# Mutating a minibinder against a Legionella PAS domain-containing protein

The target, a PAS domain-containing protein from Legionella: MATKISEMIVQEDIPAITINEEGIITQINERFQKVYGWEKQNLIGNPLFIIIPEEFHTAHDIGFSRFLKTEKPTLLGKPLALSIRHATGGTLPAEHTIYGEKNEGKWIFGALIKPMD

The starting design, an 81-residue minibinder: DDDDDDDDDDDYAFIELKLYRGRDINGNIVYWVTVLALLEDKNGEYKYLKRLEEQSSEEEAIRVAYEFLKEAIEFLKKQLQ

Backbone model:
């Protein structure tokens, strides 16, 4: 069906995470917890950058802020070979596919973060 | 000239200052202060300043936020002179 962010978070085949337009983590599925080691209570309510490897924080911030100001979706829906920080501190390669929805003037974002070998 | 694009095309600049309240891995309240100052030209090329610091109190986070803002303003002034 349509790729709704609410549907992304309920499936358990691929690790999934959602954020609001302020960059605050709002949901993760159980697959995300199992694969990347984060517990919901240590992520929900926190800024997204805590799962982004430190060397990529600036690029992420620039991209996120530019998207919110311009609303030009250059990379949405495209699989991107990026990285994610594991709860124990390591950096893991992962394919990110990012979607956004604007509801009543507010953005929500979801990402499927598939582990890469 | 009425059609001189250089007269009508301005650089695009912003400063984004954020204060976050969250929890560390032990469950303790923490604050993060971040600033992004960005100057983008008409071709989409940009220069930036980015800062991020963690603080244990809101009062200290607010003080850091003012310092980051001052830094960001000075950064943009240098780029636009």
């Amino acid at each position: 069906m349509a790729t709704k962010i609410s549907e992304m978070i309920v499936q358990e085949d691929i690790p999934a995470i959602t954020i609001n337009e302020e960059g605050i983590i709002t949901q993760i599925n159980e697959r995300f917890q199992k694969v990347y080691g984060w517990e919901k209570q240590n992520l929900i309510g926190n800024p997204l950058f805590i799962i982004i490897p430190e060397e990529f924080h600036t690029a992420h911030d620039i991209g996120f802020s530019r998207f919110l100001k311009t609303e030009k979706p250059t990379l949405l829906g495209k699989p991107l070979a990026l990285s994610i920080r594991h709860a124990t501190g390591g950096t893991l390669p992962a394919e990110h596919t990012i979607y956004g929805e604007k509801n009543e003037g507010k953005w929500i974002f979801g990402a499927l973060i598939k582990p890469m070998d | 000239d009425d059609d001189d694009d250089d007269d009508d095309d301005d650089d695009y600049a912003f400063i984004e200052l954020k204060l976050y309240r969250g929890r560390d891995i032990n469950g303790n309240i923490v604050y993060w202060v971040t600033v992004l100052a960005l100057l983008e030209d008409k071709n989409g090329e940009y220069k930036y300043l980015k800062r991020l610091e963690e603080q244990s109190s809101e009062e200290e986070a607010i003080r850091v936020a003012y310092e980051f803002l001052k830094e960001a303003i000075e950064f943009l002034k240098k780029q636009l002179q």

In the starting model, the binder laid three strands across the target. At one end of the site, binder Tyr20, Trp32 and Leu52 covered a largely hydrophobic patch formed by target Ile24, Pro47, Phe49 and Ile50, bordered by Asn46. At the other, the strands met a more polar, helical surface bearing target Thr58, Asp61, Ile62, Ser65 and Arg66.

All structures and outcomes here came from computer predictions, and none was confirmed by experiment. Each candidate added mutations to the baseline, meaning the best binder design so far, and was compared with it.

## Arg23 to Lys, Ile25 to Met, Tyr46 to Gln

Changing arginine 23 to lysine, isoleucine 25 to methionine and tyrosine 46 to glutamine gave a candidate that scored above the starting design and became the baseline.

Lys23 kept the backbone hydrogen bond to target Asn46. In a binder loop, Ile25 had only grazed target Asn42, whereas the longer, flexible Met25 settled against both Asn42 and Trp38. On the third strand, Gln46 traded tyrosine's packing against target Ile62 for faint contact with Ile62 and Arg66. Methionine's reach may explain the gain, but it was not tested alone.

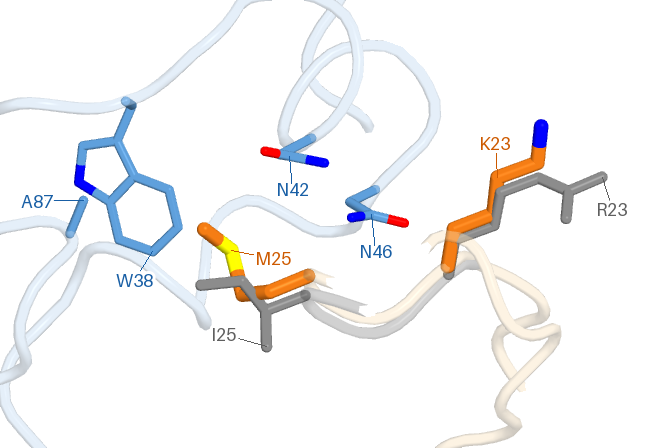
Isoleucine 25 to methionine and arginine 23 to lysine near target Trp38, Asn42 and Asn46, with old side chains in gray, new ones in orange and target residues in blue. The close-ups each come from a single predicted structure, whose polar contacts are dashed; the text goes by what most predictions agree on, which may be fewer bonds.

## Lys50 to Glu

With lysine 50 changed to glutamate, the candidate scored below the baseline and was dropped.

Lys50, on the third strand, had formed a salt bridge with target Asp61. Glu50 hydrogen-bonded to target Thr58 and packed against Thr58 and Asp61, but this put two negative charges close together. Replacing attraction with repulsion probably cost more than the new hydrogen bonds returned.

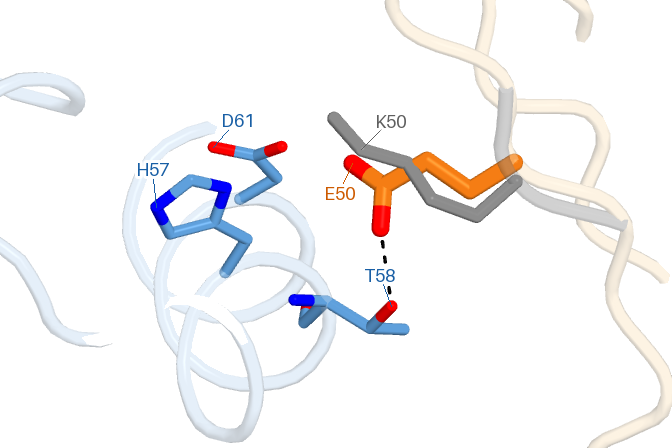
Lysine 50 to glutamate beside target His57, Thr58 and Asp61.

## Lys23 to Glu

Mutating lysine 23 to glutamate produced a score below the baseline, so lysine stayed.

Both versions of this first-strand residue made the same backbone hydrogen bond to target Asn46. The charge reversal may have mattered at longer range, but the contacts did not explain the decline.

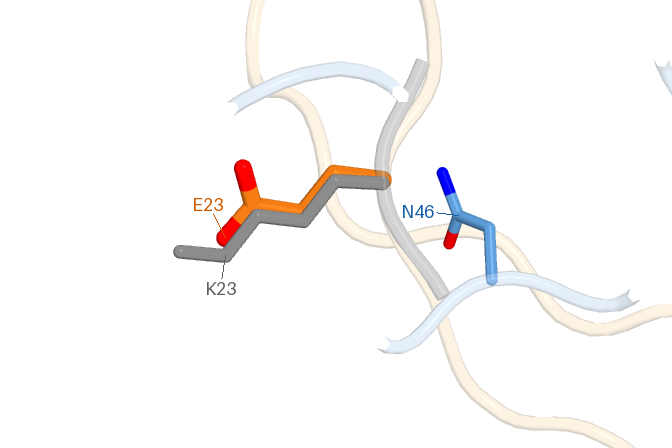
Lysine 23 to glutamate next to target Asn46.

## Trp32 to Phe, Glu40 to Gln

A candidate pairing tryptophan 32 to phenylalanine with glutamate 40 to glutamine scored far below the baseline. Neither mutation was kept.

Both sat on the second strand. Trp32 had spread across target Asn46, Pro47, Phe49 and Ile50, while Glu40 had formed a salt bridge with target Arg66. The mutant could not be placed reliably on the target, leaving its contacts unknown. A smaller ring covers less surface and a neutral amide cannot form a salt bridge, so either change could have hurt.

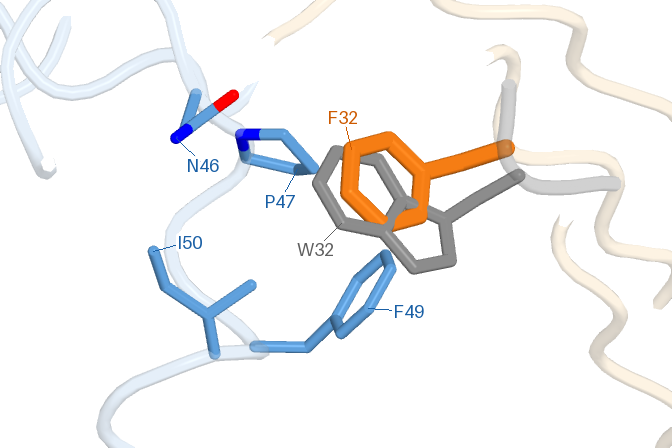
Tryptophan 32 to phenylalanine with target Asn46, Pro47, Phe49 and Ile50.

## Phe14 to Leu, Glu16 to Asp, Tyr48 to Trp

Together, phenylalanine 14 to leucine, glutamate 16 to aspartate and tyrosine 48 to tryptophan scored about level with the baseline, which remained in place.

Leu14 brushed target Ser65 much as phenylalanine had. The shorter Asp16 lost the hydrogen bond to that serine and found no stable partner. On the third strand, Trp48 retained packing against target Thr58 and also reached Ile62. The loss and gain may have cancelled, or neither may have mattered much.

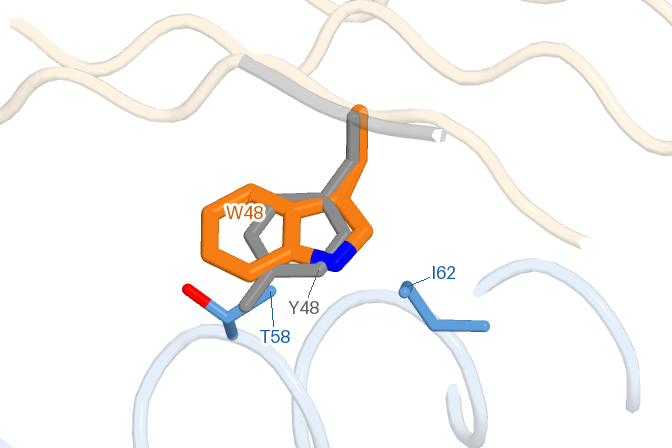
Tyrosine 48 to tryptophan beside target Thr58 and Ile62.

## Phe14 to Leu, Tyr20 to Asp, Leu52 to Met

The combination of phenylalanine 14 to leucine, tyrosine 20 to aspartate and leucine 52 to methionine scored far below the baseline and was discarded.

No dependable arrangement of the complex emerged. Previously, Phe14 had skimmed target Ser65, Leu52 had rested on target Phe49, and the first-strand Tyr20 had covered target Ile24, Pro47 and Phe49. Asp20 was the likeliest cause, since a small, charged side chain is costly to bury against a hydrophobic surface, although its effect was not isolated.

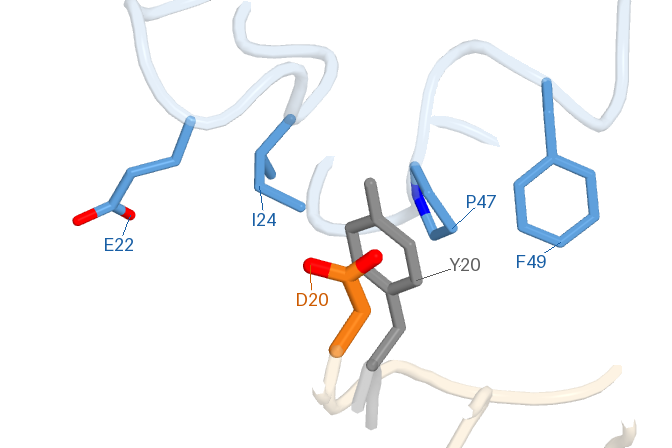
Tyrosine 20 to aspartate with target Glu22, Ile24, Pro47 and Phe49.

## Phe14 to Tyr, Leu52 to Met

Changing phenylalanine 14 to tyrosine and leucine 52 to methionine left the score essentially unchanged, and the pair was not adopted.

Tyr14 stayed at the margin, lightly touching target Ile62 as well as Ser65. Met52 preserved leucine's packing against target Phe49, as might be expected of another hydrophobic chain, while binder Leu36 lost contact with target Ile62. Tolerance of Met52 here strengthened the suspicion against Asp20 in the previous candidate.

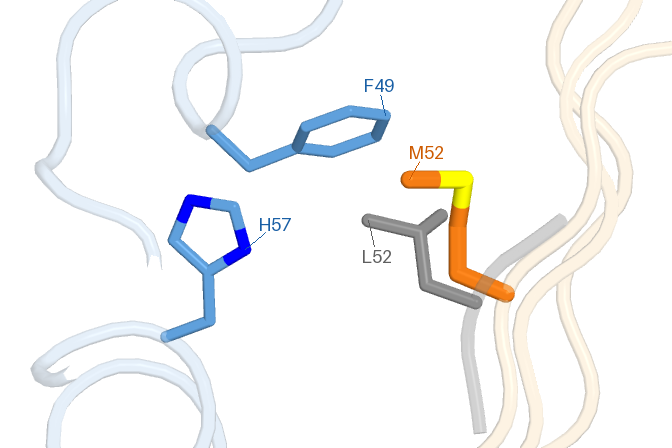
Leucine 52 to methionine near target Phe49 and His57.

## Glu16 to Asp, Trp32 to Phe, Gln46 to Met

This candidate carried glutamate 16 to aspartate, tryptophan 32 to phenylalanine and glutamine 46 to methionine. It scored far below the baseline and went no further.

Phe32 still lay against target Pro47 and Phe49 but lost tryptophan's contacts with Asn46 and Ile50. Asp16 kept the hydrogen bond to target Ser65, and Met46 turned a faint contact with target Ile62 into packing. Binder Tyr20 gained a hydrogen bond to the backbone of target Glu22, and binder Tyr48 and Lys50 gained packing against target Ile62 and Asp61, respectively. Both Phe32 candidates had now fallen sharply, suggesting that coverage of the hydrophobic patch outweighed such additions.

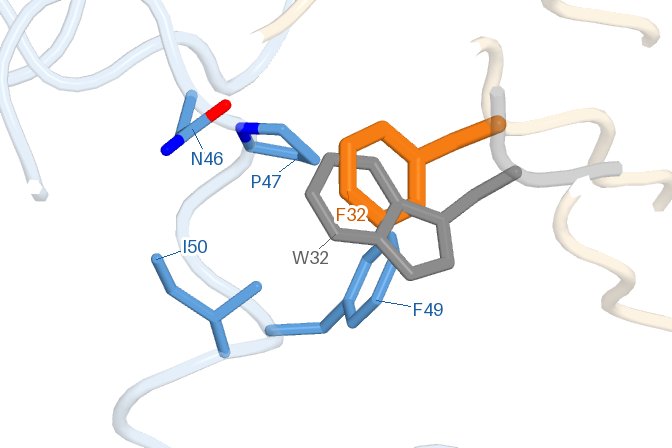
Tryptophan 32 to phenylalanine among target Asn46, Pro47, Phe49 and Ile50.

## Glu16 to Pro

On its own, glutamate 16 to proline scored below the baseline and was set aside.

The hydrogen bond to target Ser65 gave way to a glancing contact. An earlier Asp16 candidate had lost that bond with no net penalty, so the cause may have lain in the first strand itself. Proline restricts the backbone and lacks the amide hydrogen used in strand pairing.

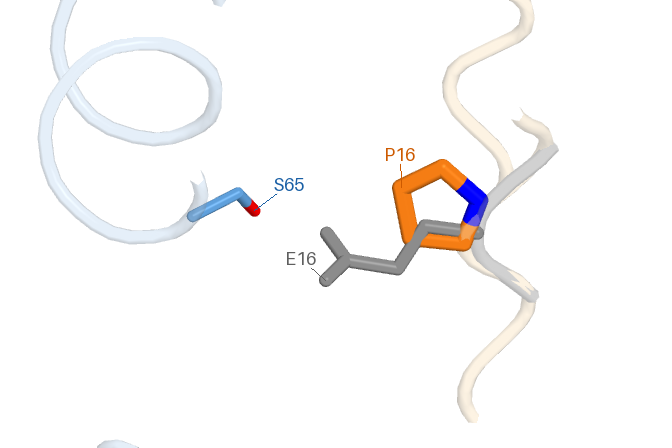
Glutamate 16 to proline beside target Ser65.

## Trp32 to Val

Mutating tryptophan 32 to valine sent the score far below the baseline, and tryptophan was retained.

The prediction gave no trustworthy position for the binder. Valine is hydrophobic and suits strands, but it was presumably too small to span target Asn46, Pro47, Phe49 and Ile50 as tryptophan had. This single mutation showed that a change at position 32 was enough to upset the modelled interface.

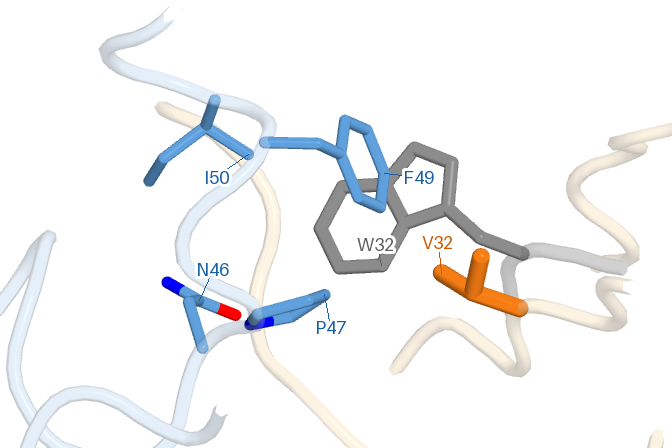
Tryptophan 32 to valine with target Asn46, Pro47, Phe49 and Ile50.

## Phe14 to Tyr, Leu36 to Phe, Leu52 to Arg

With phenylalanine 14 to tyrosine, leucine 36 to phenylalanine and leucine 52 to arginine, the candidate scored far below the baseline and was rejected.

Its placement was too uncertain to reveal new contacts. Leu36, on the second strand, had fitted against target Asp61 and Ile62, where a rigid ring might crowd the helix. Leu52 had met target Phe49, and arginine would bring a charge to that hydrophobic patch. Either or both could have been responsible, while the peripheral Tyr14 had been tolerated before.

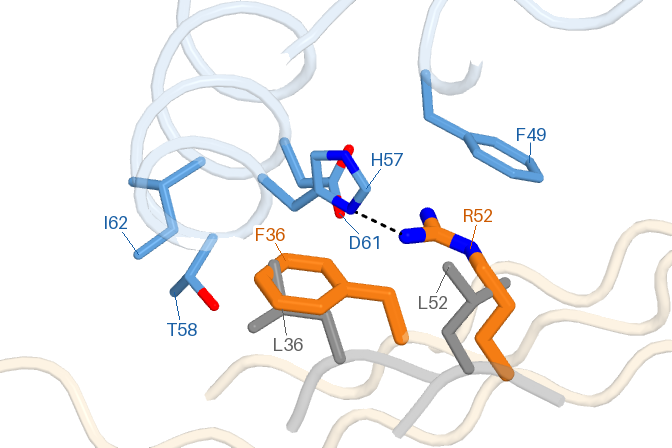
Leucine 52 to arginine and leucine 36 to phenylalanine with target Phe49, His57, Thr58, Asp61 and Ile62.

## Tyr20 to Asn, Glu40 to Leu

Tyrosine 20 to asparagine, combined with glutamate 40 to leucine, scored far below the baseline. Both original residues stayed.

The mutations removed the ring that had covered target Ile24, Pro47 and Phe49, along with the charge that had paired with target Arg66, and no convincing complex was predicted. Asparagine is neutral, so any harm at position 20 more likely came from lost hydrophobic bulk than from charge. Its share could not be separated from that of Leu40.

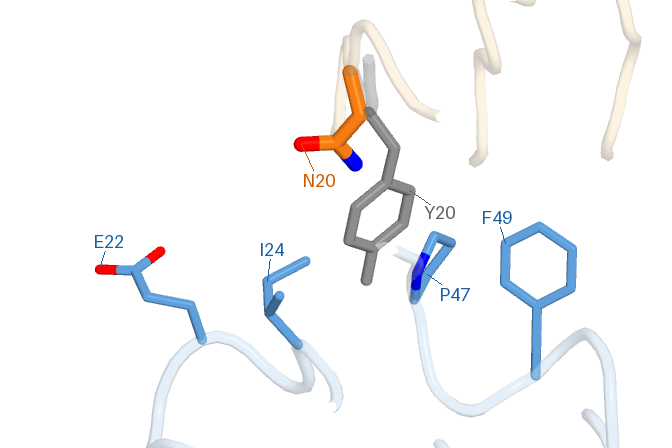
Tyrosine 20 to asparagine, overlaid on the earlier design's pose, near target Glu22, Ile24, Pro47 and Phe49.

## Lys50 to Tyr

With lysine 50 changed to tyrosine, the candidate scored above the baseline and replaced it.

The salt bridge to target Asp61 became a hydrogen bond, and the new ring lay against target His57, Thr58 and Asp61. Binder Thr34, Glu40 and Tyr48 gained packing against target Phe49, Arg66 and Ile62, respectively, although binder Leu36 lost its contact with Asp61. Tyrosine probably suited this spot because it offered a broad surface and a polar partner for the aspartate, without the repulsion that glutamate had brought.

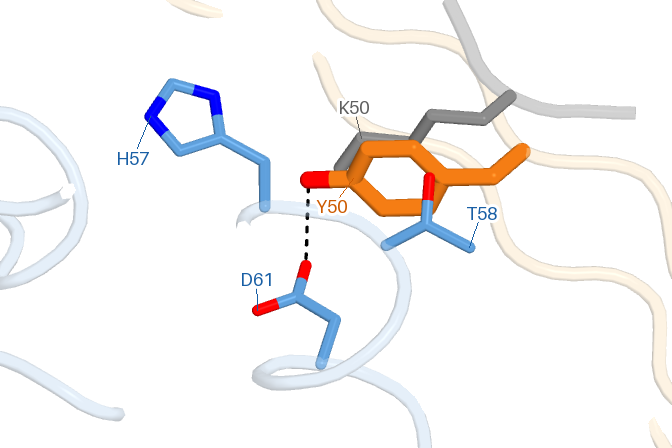
Lysine 50 to tyrosine beside target His57, Thr58 and Asp61.

## Met25 to Val, Tyr48 to His, Leu52 to Phe

A candidate bearing methionine 25 to valine, tyrosine 48 to histidine and leucine 52 to phenylalanine scored far below the new baseline and was dropped.

The shorter Val25 lost target Trp38 and only brushed Asn42. His48 kept the contacts with target Thr58 and Ile62, and Phe52 kept those with target Phe49 and His57. Elsewhere, binder Trp32 lost its packing against target Asn46, as did binder Thr34 against target Phe49. Reduced reach in the loop, or a shift caused by the bulkier Phe52, could have contributed.

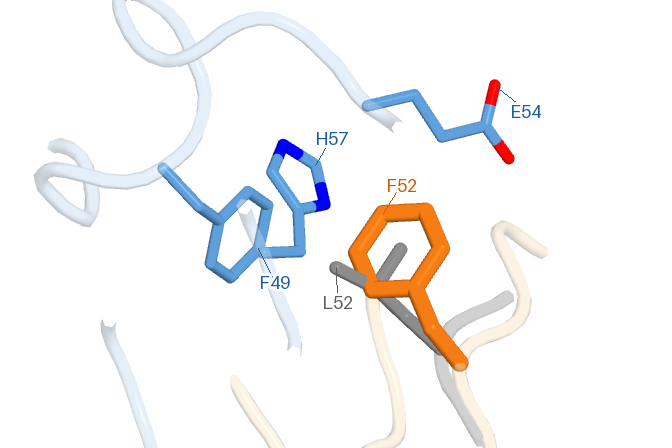
Leucine 52 to phenylalanine near target Phe49, Glu54 and His57.

## Asp10 to Asn, Glu16 to Asp, Tyr48 to Ala

Aspartate 10 to asparagine, glutamate 16 to aspartate and tyrosine 48 to alanine together scored on a par with the baseline and were not carried forward.

Loop position 10 had no lasting target contact in either form. Asp16 held the hydrogen bond to target Ser65 and added a salt bridge with Lys69. Ala48 kept target Ile62 but lost Thr58. Target Asp61 regained packing from binder Leu36 and lost its hydrogen bond with binder Tyr50. A large ring at position 48 seemed dispensable, though the gains may have masked a cost.

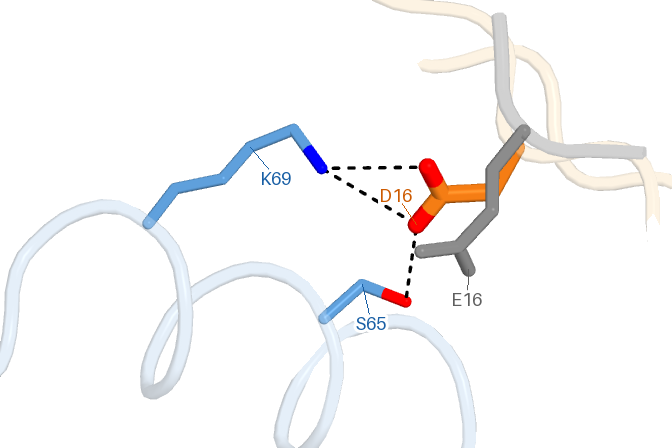
Glutamate 16 to aspartate with target Ser65 and Lys69.

## Asp8 to Tyr, Leu36 to Val

Changing aspartate 8 to tyrosine and leucine 36 to valine yielded a score above the baseline, and both mutations were carried forward.

Leu36 had been packing only against target Ile62, whereas Val36 met Asp61, Ile62 and Ser65. Binder Tyr12 also reached target Thr70, and binder Lys18 hydrogen-bonded to the backbone of target Glu22. The compact, strand-favoring valine may have let the sheet sit closer. Loop position 8 had no persistent target contact before or after, but an indirect contribution remained possible.

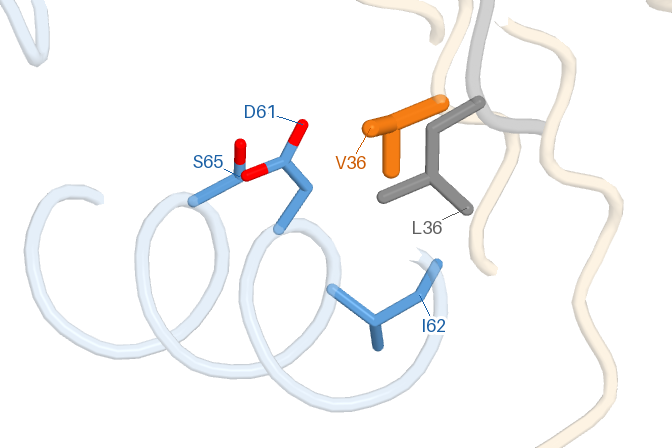
Leucine 36 to valine beside target Asp61, Ile62 and Ser65.

## Lys23 to Gln, Trp32 to Met

The pairing of lysine 23 to glutamine with tryptophan 32 to methionine scored far below the baseline, and neither was kept.

The binder's position became uncertain. Lys23 had made a backbone hydrogen bond to target Asn46, which glutamine could in principle preserve. Met32 was the stronger suspect, because a flexible chain lacks the wide, flat face that tryptophan had presented to target Asn46, Pro47, Phe49 and Ile50. Gln23 may have added to the loss.

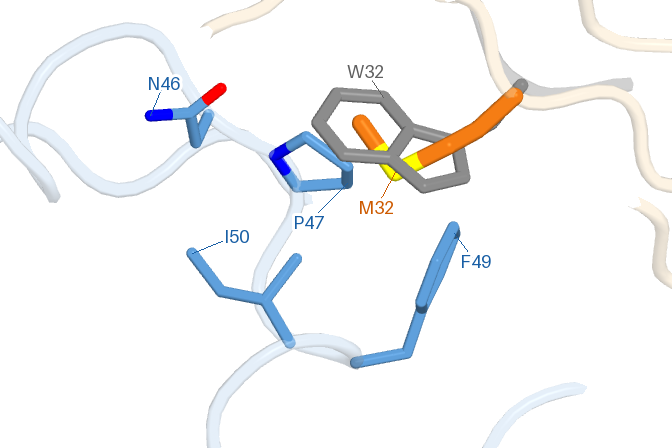
Tryptophan 32 to methionine with target Asn46, Pro47, Phe49 and Ile50.

## The resulting design

The best design overall: DDDDDDDYDDDYAFIELKLYRGKDMNGNIVYWVTVVALLEDKNGEQKYLYRLEEQSSEEEAIRVAYEFLKEAIEFLKKQLQ

It carried aspartate 8 to tyrosine, arginine 23 to lysine, isoleucine 25 to methionine, leucine 36 to valine, tyrosine 46 to glutamine and lysine 50 to tyrosine. It scored far above the starting design, and its interface was predicted with confidence.

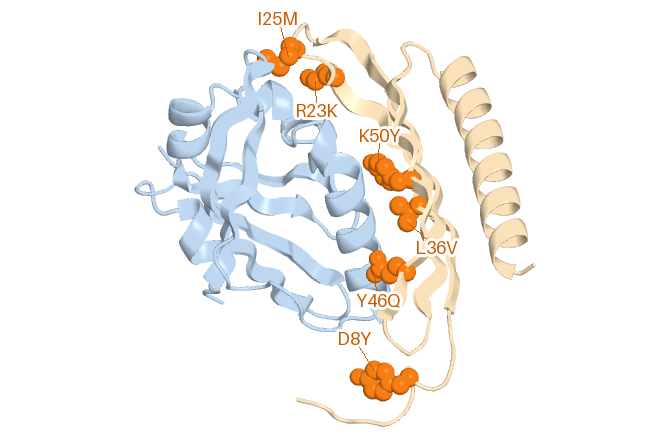
The final complex, with the target in pale blue, the binder in pale orange and side chains that differ from the start as orange spheres.

## What this target wants from a binder

The predictions favored broad aromatic coverage of the patch around target Pro47 and Phe49. Binder Trp32 had the clearest support, and Tyr20 appeared important too, although it was only changed alongside other residues. Leucine or methionine suited nearby position 52, while Met25 extended the interface to target Trp38 and Asn42.

Against the target's helical surface, the favored binder had tyrosine at position 50 and a compact valine at 36. It retained Glu40 opposite target Arg66 and an acidic residue at 16 near target Ser65. Binder positions 14 and 48 appeared more forgiving.

The predictions disfavored shrinking binder Trp32, placing glutamate at 23 or 50, and putting proline at 16. On the less certain evidence of combined mutations, they also argued against small polar residues at 20, valine at 25, phenylalanine at 36, a neutral residue at 40, and arginine or phenylalanine at 52.